# Fitting a helical minibinder to MarR

The site on MarR, the multiple antibiotic resistance protein from Bacillota, poses a problem of mixed chemistry. Leucines, methionines and phenylalanines lie among charged residues on its helices, so a binder must cover nonpolar surface without stranding the neighbouring charges. All structures here are computed, and every effect on binding is a prediction rather than a measurement.

The target sequence is: MEFGSALRRITLEFMRQANRTFEQQGLTAPQAEALFFLMRRQCHGKPAIQRDIEEALKLSNPTVSGTLDRLEKKGLVERRPDPENRRVNQIVPTKMALAIHEEMHRSRDELEGQLLSCLTGDERETLDRLLKKILASISES

The 85-residue starting binder, which is the first lead, is: SHMRRFLEASGVDPDNEDDVADLKKDARQYGPMGVMIVEEFLDLVAAAEAAEPGDEHDFEHVSILSKIPLRVLYQERQAQAAARQ

Computed backbone of the complex, before any changes:
């Protein structure tokens, strides 16, 4: 098995399994992506309105509105009046959304551990060093 | 930073809005996890460039498997560009 083919195959399997964590939470792809955007805005202390989501996801107003309706029904977002512009609502993720986001980070770390479980600790350190060496070589070209 | 150099070697200028948008578009084809990985990596680049010395250790805690998908996306961008000829 050649290196490039193996790398691609490992990457695709990781992505496939990682996306299952969203599906297990009952989220469609647009719902998950919108939620991640809102969580990032909250981490940076930046309020978000629906237009921000439309621009970030490159989706139409009706599509984002429907996505937010479904997220709100699931208790993952709230619409609140913007104190500086009462004509728009801020879209705010809930504590439940935060908990899902943290669980997904934890699940991704666990998934990596499972994918590498066939390796000893020394082999994992060697693999990490070799991959970093390859990545550094690419950055210097 | 190492993170910026990695993106640039993958064909992405993190300061170019079109490059970042194209990377996210390509990443979206692998599901929301693909987009999440790209956005987290961009956040790490921004944090490393705004951070005090000593905070640069956070890049070393980034999962190797999270770095690899950007490489795959780079290879696909190269293949798509060649196919346009």
């Amino acid at each position: 098995m050649e290196f490039g083919s193996a790398l691609r195959r490992i990457t695709l399997e990781f992505m496939r399994q990682a996306n299952r964590t969203f599906e297990q939470q009952g989220l469609t792809a647009p719902q998950a992506e919108a939620l991640f955007f809102l969580m990032r805005r909250q981490c940076h202390g930046k309020p978000a309105i629906q237009r921000d989501i439309e621009e970030a996801l490159k989706l139409s107003n009706p599509t984002v509105s429907g996505t937010l309706d479904r997220l709100e029904k699931k208790g993952l977002v709230e619409r609140r009046p913007d104190p500086e512009n009462r004509r728009v609502n801020q879209i705010v993720p809930t504590k439940m959304a935060l908990a899902i986001h943290e669980e997904m980070h934890r699940s991704r770390d666990e998934l990596e551990g499972q994918l590498l479980s066939c390796l000893t600790g020394d082999e994992r350190e060697t693999l990490d060093r070799l991959l970093k060496k390859i990545l550094a070589s690419i950055s210097e070209s | 930073s190492h993170m910026r150099r990695f993106l640039e070697a993958s064909g992405v200028d993190p300061d170019n809005e079109d490059d970042v948008a194209d990377l996210k578009k390509d990443a979206r084809q692998y599901g929301p996890m693909g987009v999440m990985i790209v956005e987290e990596f961009l956040d790490l680049v921004a944090a490393a460039e705004a951070a005090e010395p000593g905070d640069e250790h956070d890049f070393e805690h980034v999962s190797i498997l999270s770095k690899i998908p950007l490489r795959v996306l780079y290879q696909e961008r190269q293949a798509q560009a060649a196919a346009r000829q």

Each mutant is built on the current lead and compared with it.

## Helix 3 and its flanking loops

The binder mutation G31->L is predicted to be deleterious. G31 sits in the turn before helix 3 and only grazes target N19, and the leucine mutant cannot be placed with confidence. The turn may need glycine's backbone freedom, or may lack room for a side chain.

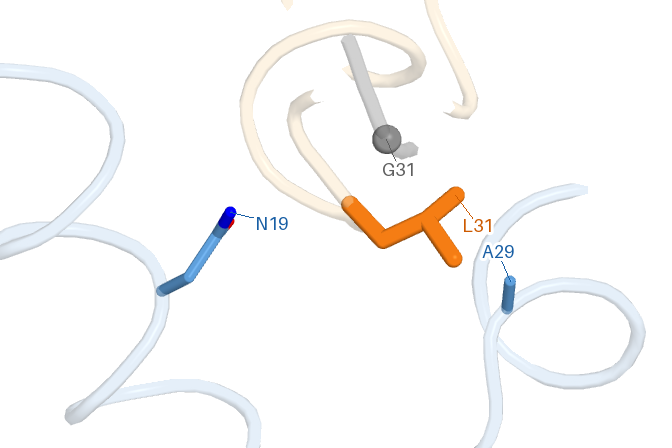
Binder G31->L near target N19 and A29, with the old side chain in gray, the new one in orange and target residues in blue. Only one of the repeated predictions is pictured each time, with dashes for its possible hydrogen bonds; only those that persist from model to model count as bonds in the text.

I37->D/S63->K ranks worse. In the lead, I37 on helix 3 rests against target M15, while S63, in the loop before helix 4, hydrogen-bonds to target E112. The mutant has no reliable docking. A carboxylate against methionine is a plausible cost, but the lysine could also be responsible.

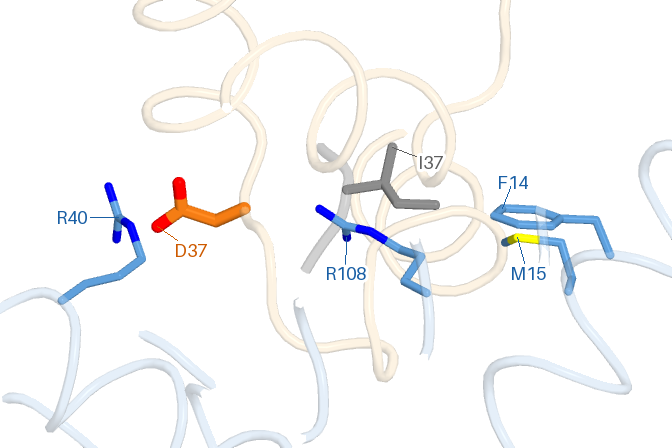
Binder I37->D, laid onto the earlier design's pose, with target F14, M15, R40 and R108.

## The start of helix 4 and the edge of helix 3

I64->V is predicted to be neutral. At the start of binder helix 4, isoleucine contacts target D128 and L131, whereas valine contacts L131 and K132. The smaller side chain is still branched and nonpolar, which apparently suffices here. I64 stays.

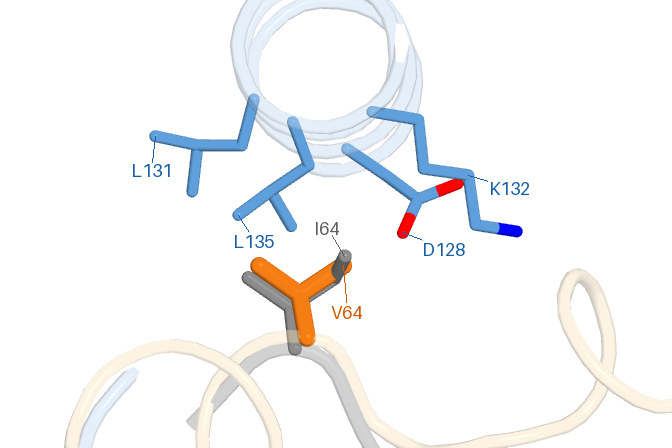
Binder I64->V with target D128, L131, K132 and L135.

E39->F/L65->I also ranks about level with the lead. On helix 3, binder residue 39 leaves target R40 and lays its new ring against E33 and F36. On helix 4, isoleucine keeps the leucine's contacts with target F14 and E112 but loses L115. Gains and losses may cancel, and neither mutation is kept.

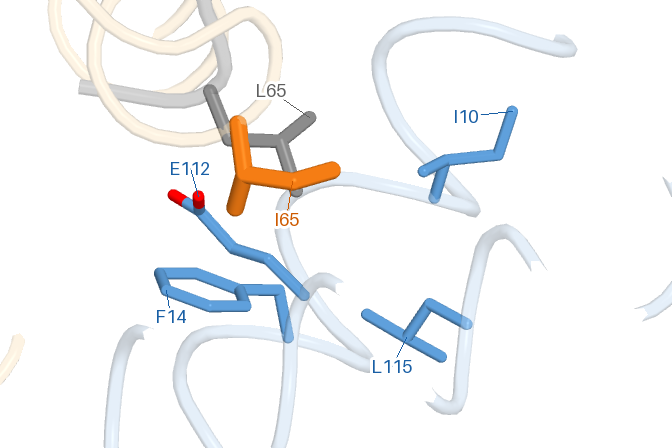
Binder L65->I with target I10, F14, E112 and L115.

With E39->D/L65->F, predicted binding is much stronger. The glutamate merely lay against target R40, while the shorter aspartate also forms a salt bridge with it. F65 contacts the same target residues as the leucine did: F14, E112 and L115. The ion pair is the clearest new feature, though the two mutations cannot be credited separately. This mutant becomes the current lead.

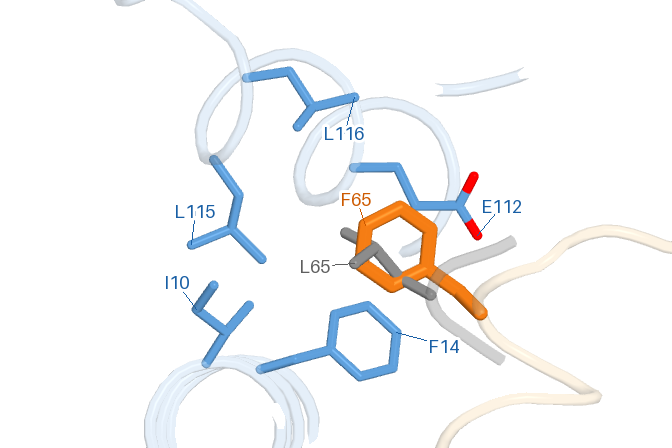
Binder L65->F with target I10, F14, E112, L115 and L116.

## Helix 1 and the two ends of the interface

F6->H comes out behind in the prediction. The phenylalanine on binder helix 1 covers target L135 and I138, but histidine only brushes I138 and S139, and binder A9 loses its contact with I138 too. A smaller, more polar ring is probably a poor cover for this aliphatic patch.

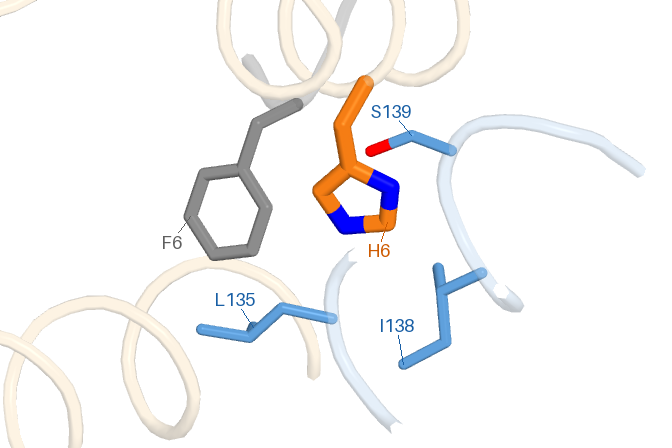
Binder F6->H with target L135, I138 and S139.

P32->K/E60->D is predicted to be strongly deleterious. P32, at the start of binder helix 3, nestles among target F22, A29, A32 and E33, and loop residue E60 makes a backbone hydrogen bond with target K132. No trustworthy complex emerges for the mutant. I suspect the long, charged lysine in a snug, mostly nonpolar pocket, but the aspartate cannot be excluded.

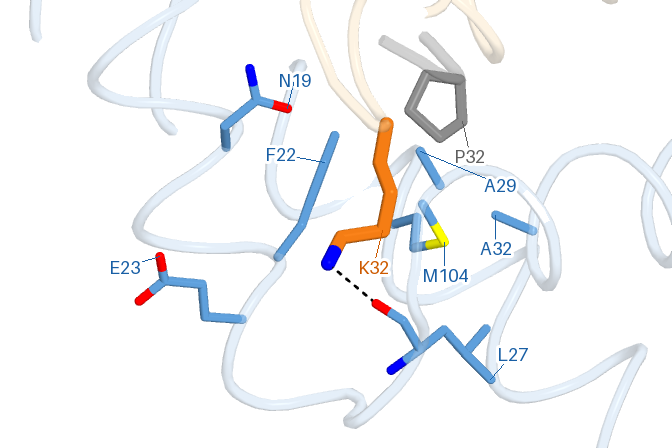
Binder P32->K with target N19, F22, E23, L27, A29, A32 and M104.

D43->L/F59->L ranks far lower, and its position on the target is likewise uncertain. In the lead, D43 on helix 3 forms a salt bridge with target R40 and a hydrogen bond with H44, neither of which a leucine side chain can supply. F59, in the loop, lies on target L135 and A136, where leucine offers less surface. Either change could account for the drop.

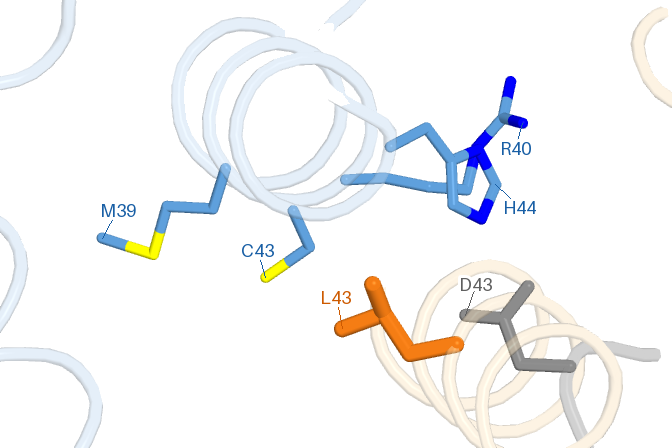
Binder D43->L with target M39, R40, C43 and H44.

## Around the target's first helix

P69->F is predicted to be beneficial. Both residues, within binder helix 4, contact target T11 and M15, and binder Y30 actually loses its contact with M15. With no new partner to explain the gain, the likely reasons are that the ring covers the same patch more fully, or that replacing proline restores a backbone hydrogen bond in the helix. F69 joins the current lead.

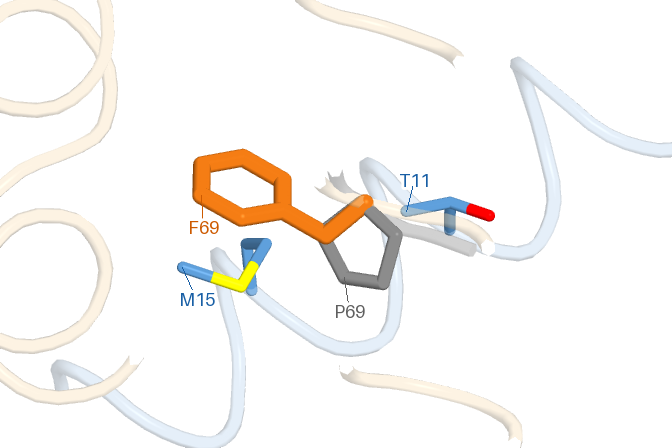
Binder P69->F with target T11 and M15.

Y30->F/D39->E leaves the ranking essentially unchanged. At the end of binder helix 2, phenylalanine keeps the tyrosine's contact with target L12 and its backbone hydrogen bond with N19, and adds M15, so the hydroxyl looks dispensable. Glutamate at 39 now makes the salt bridge to target R40 just as aspartate does, suggesting that either acid can serve in this background. The lead keeps Y30 and D39.

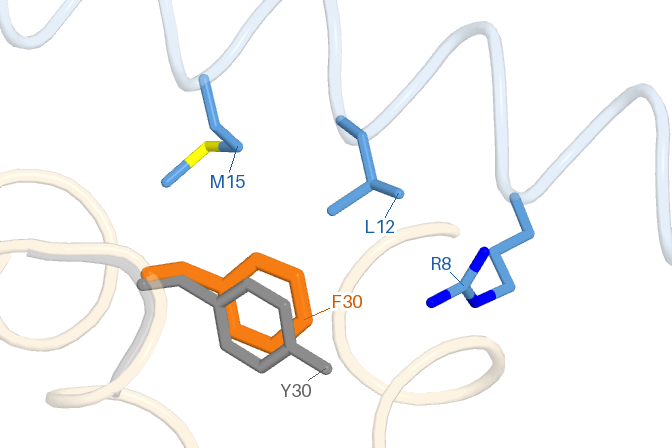
Binder Y30->F with target R8, L12 and M15.

F65->L, a return to the starting residue, ranks far higher. In the current lead, F65 reaches only target F14 and E112. Leucine holds both, recovers L115 and adds a backbone hydrogen bond with E112. Binder Y30 also gains target T11 and M15, while binder I64 leaves L131 and L135. With F69 present, the smaller residue may let helix 4 seat better. The earlier gain from the pair containing F65 therefore need not reflect any preference for a ring here. L65 is carried forward.

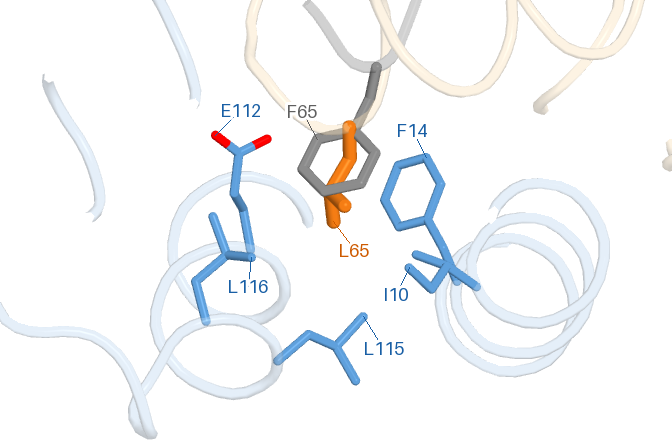
Binder F65->L with target I10, F14, E112, L115 and L116.

## The target's C-terminal helices and the rim

For M36->H/S63->K, predicted binding is much weaker. M36 on binder helix 3 fits against target F36, H101 and H105. The more rigid, polar histidine keeps F36 and picks up M104 but loses both target histidines. K63 trades the serine's hydrogen bond to target E112 for a salt bridge to D109, and binder Y30 loses target T11 and M15. A new ion pair evidently does not guarantee a gain. K63 has now appeared in two lower-ranking mutants, though never alone, so its share remains unknown.

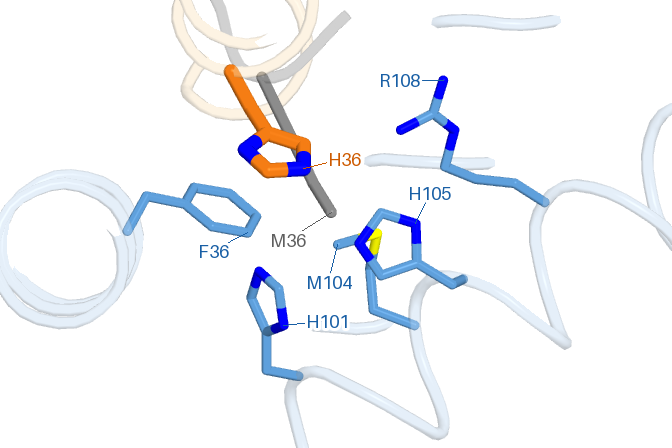
Binder M36->H with target F36, H101, M104, H105 and R108.

F59->W makes no appreciable difference to the prediction. The larger ring in the binder loop keeps target L135 and also reaches K132, while binder H2 loses its contact with target E140. There seems to be room for extra bulk but no net reward, and F59 stays.

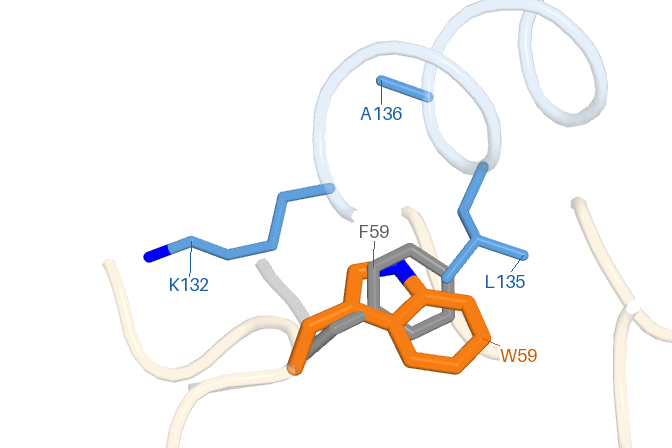
Binder F59->W with target K132, L135 and A136.

I64->A falls far behind in the prediction. In this lead, binder I64 lies against target L116, R124, L127 and D128 and makes a backbone hydrogen bond with E112. Alanine loses all of these and touches only L131. Valine was tolerated in the starting design, where this residue sat differently, but a lone methyl group is probably too small to anchor the start of helix 4.

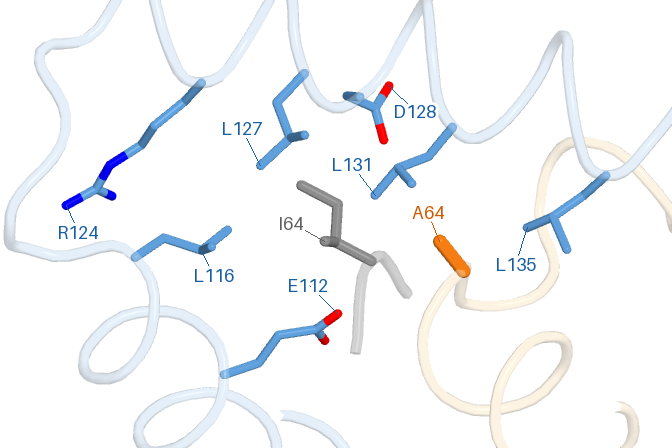
Binder I64->A with target E112, L116, R124, L127, D128, L131 and L135.

E60->Q is neutral in the prediction. The glutamate in the binder loop forms a salt bridge with target K132, which glutamine scarcely reaches. That ion pair seems to contribute little, as is common where water competes for both charges. E60 is retained.

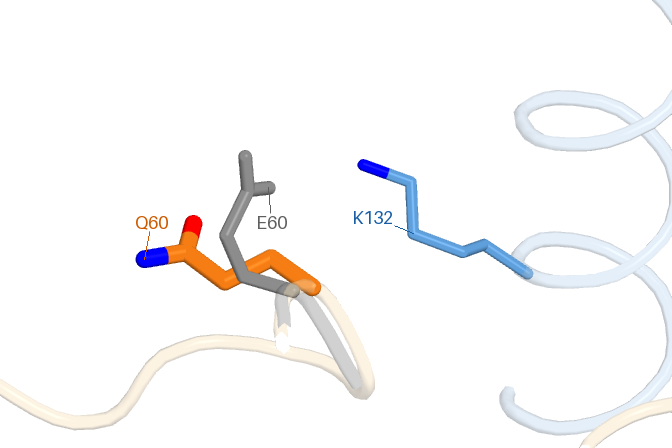
Binder E60->Q with target K132.

L42->F ranks neither better nor worse. On binder helix 3, both side chains make only glancing contact with target R40, so the ring presumably finds little to cover. The lead is unchanged.

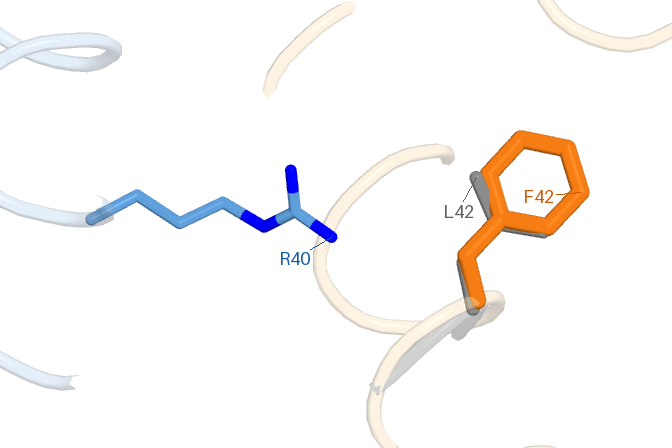
Binder L42->F with target R40.

## The interface as a whole

The best design is the lead obtained with F65->L, and it differs from the start only by E39->D/P69->F. It ranks far better than the starting binder, and its interface is predicted with confidence.

Its sequence is: SHMRRFLEASGVDPDNEDDVADLKKDARQYGPMGVMIVDEFLDLVAAAEAAEPGDEHDFEHVSILSKIFLRVLYQERQAQAAARQ

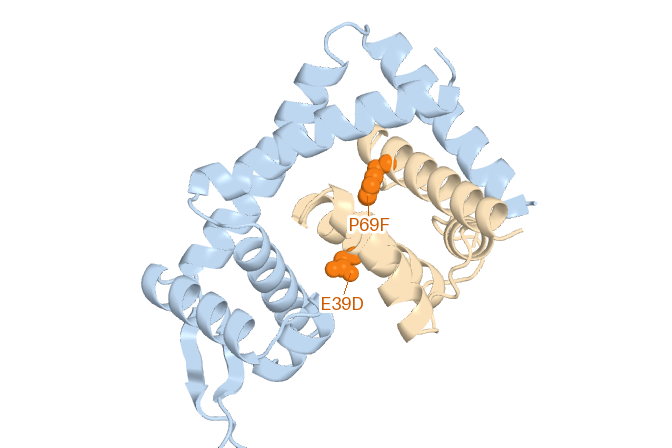
The final complex, with the target in pale blue, the binder in pale orange and the side chains that differ from the start as orange spheres.

The predictions favor a binder that covers MarR's nonpolar patches with well-fitted hydrophobic side chains. On binder helix 4, that means a branched aliphatic residue at 64 against target L116 and L127, leucine at 65 against F14 and L115, and phenylalanine at 69 over T11 and M15. Binder F6 covers target L135 and I138, with an aromatic residue at 59 alongside. On helix 3, the favored design keeps compact P32 by target F22, M36 against F36, and I37 against M15, with acids at 39 and 43 facing R40, and S63 in the following loop bonds to target E112. The evidence for these helix 3 residues and S63 comes only from paired mutations.

The changes to avoid are bulk at binder G31, histidine at 6, alanine at 64 and, once F69 is present, phenylalanine at 65. More tentatively, the predictions disfavor polar or charged residues at 32, 36 and 37, lysine at 63, and loss of the acid at 43. Larger rings at 42 or 59 bring no predicted gain, and the charge at 60 appears optional.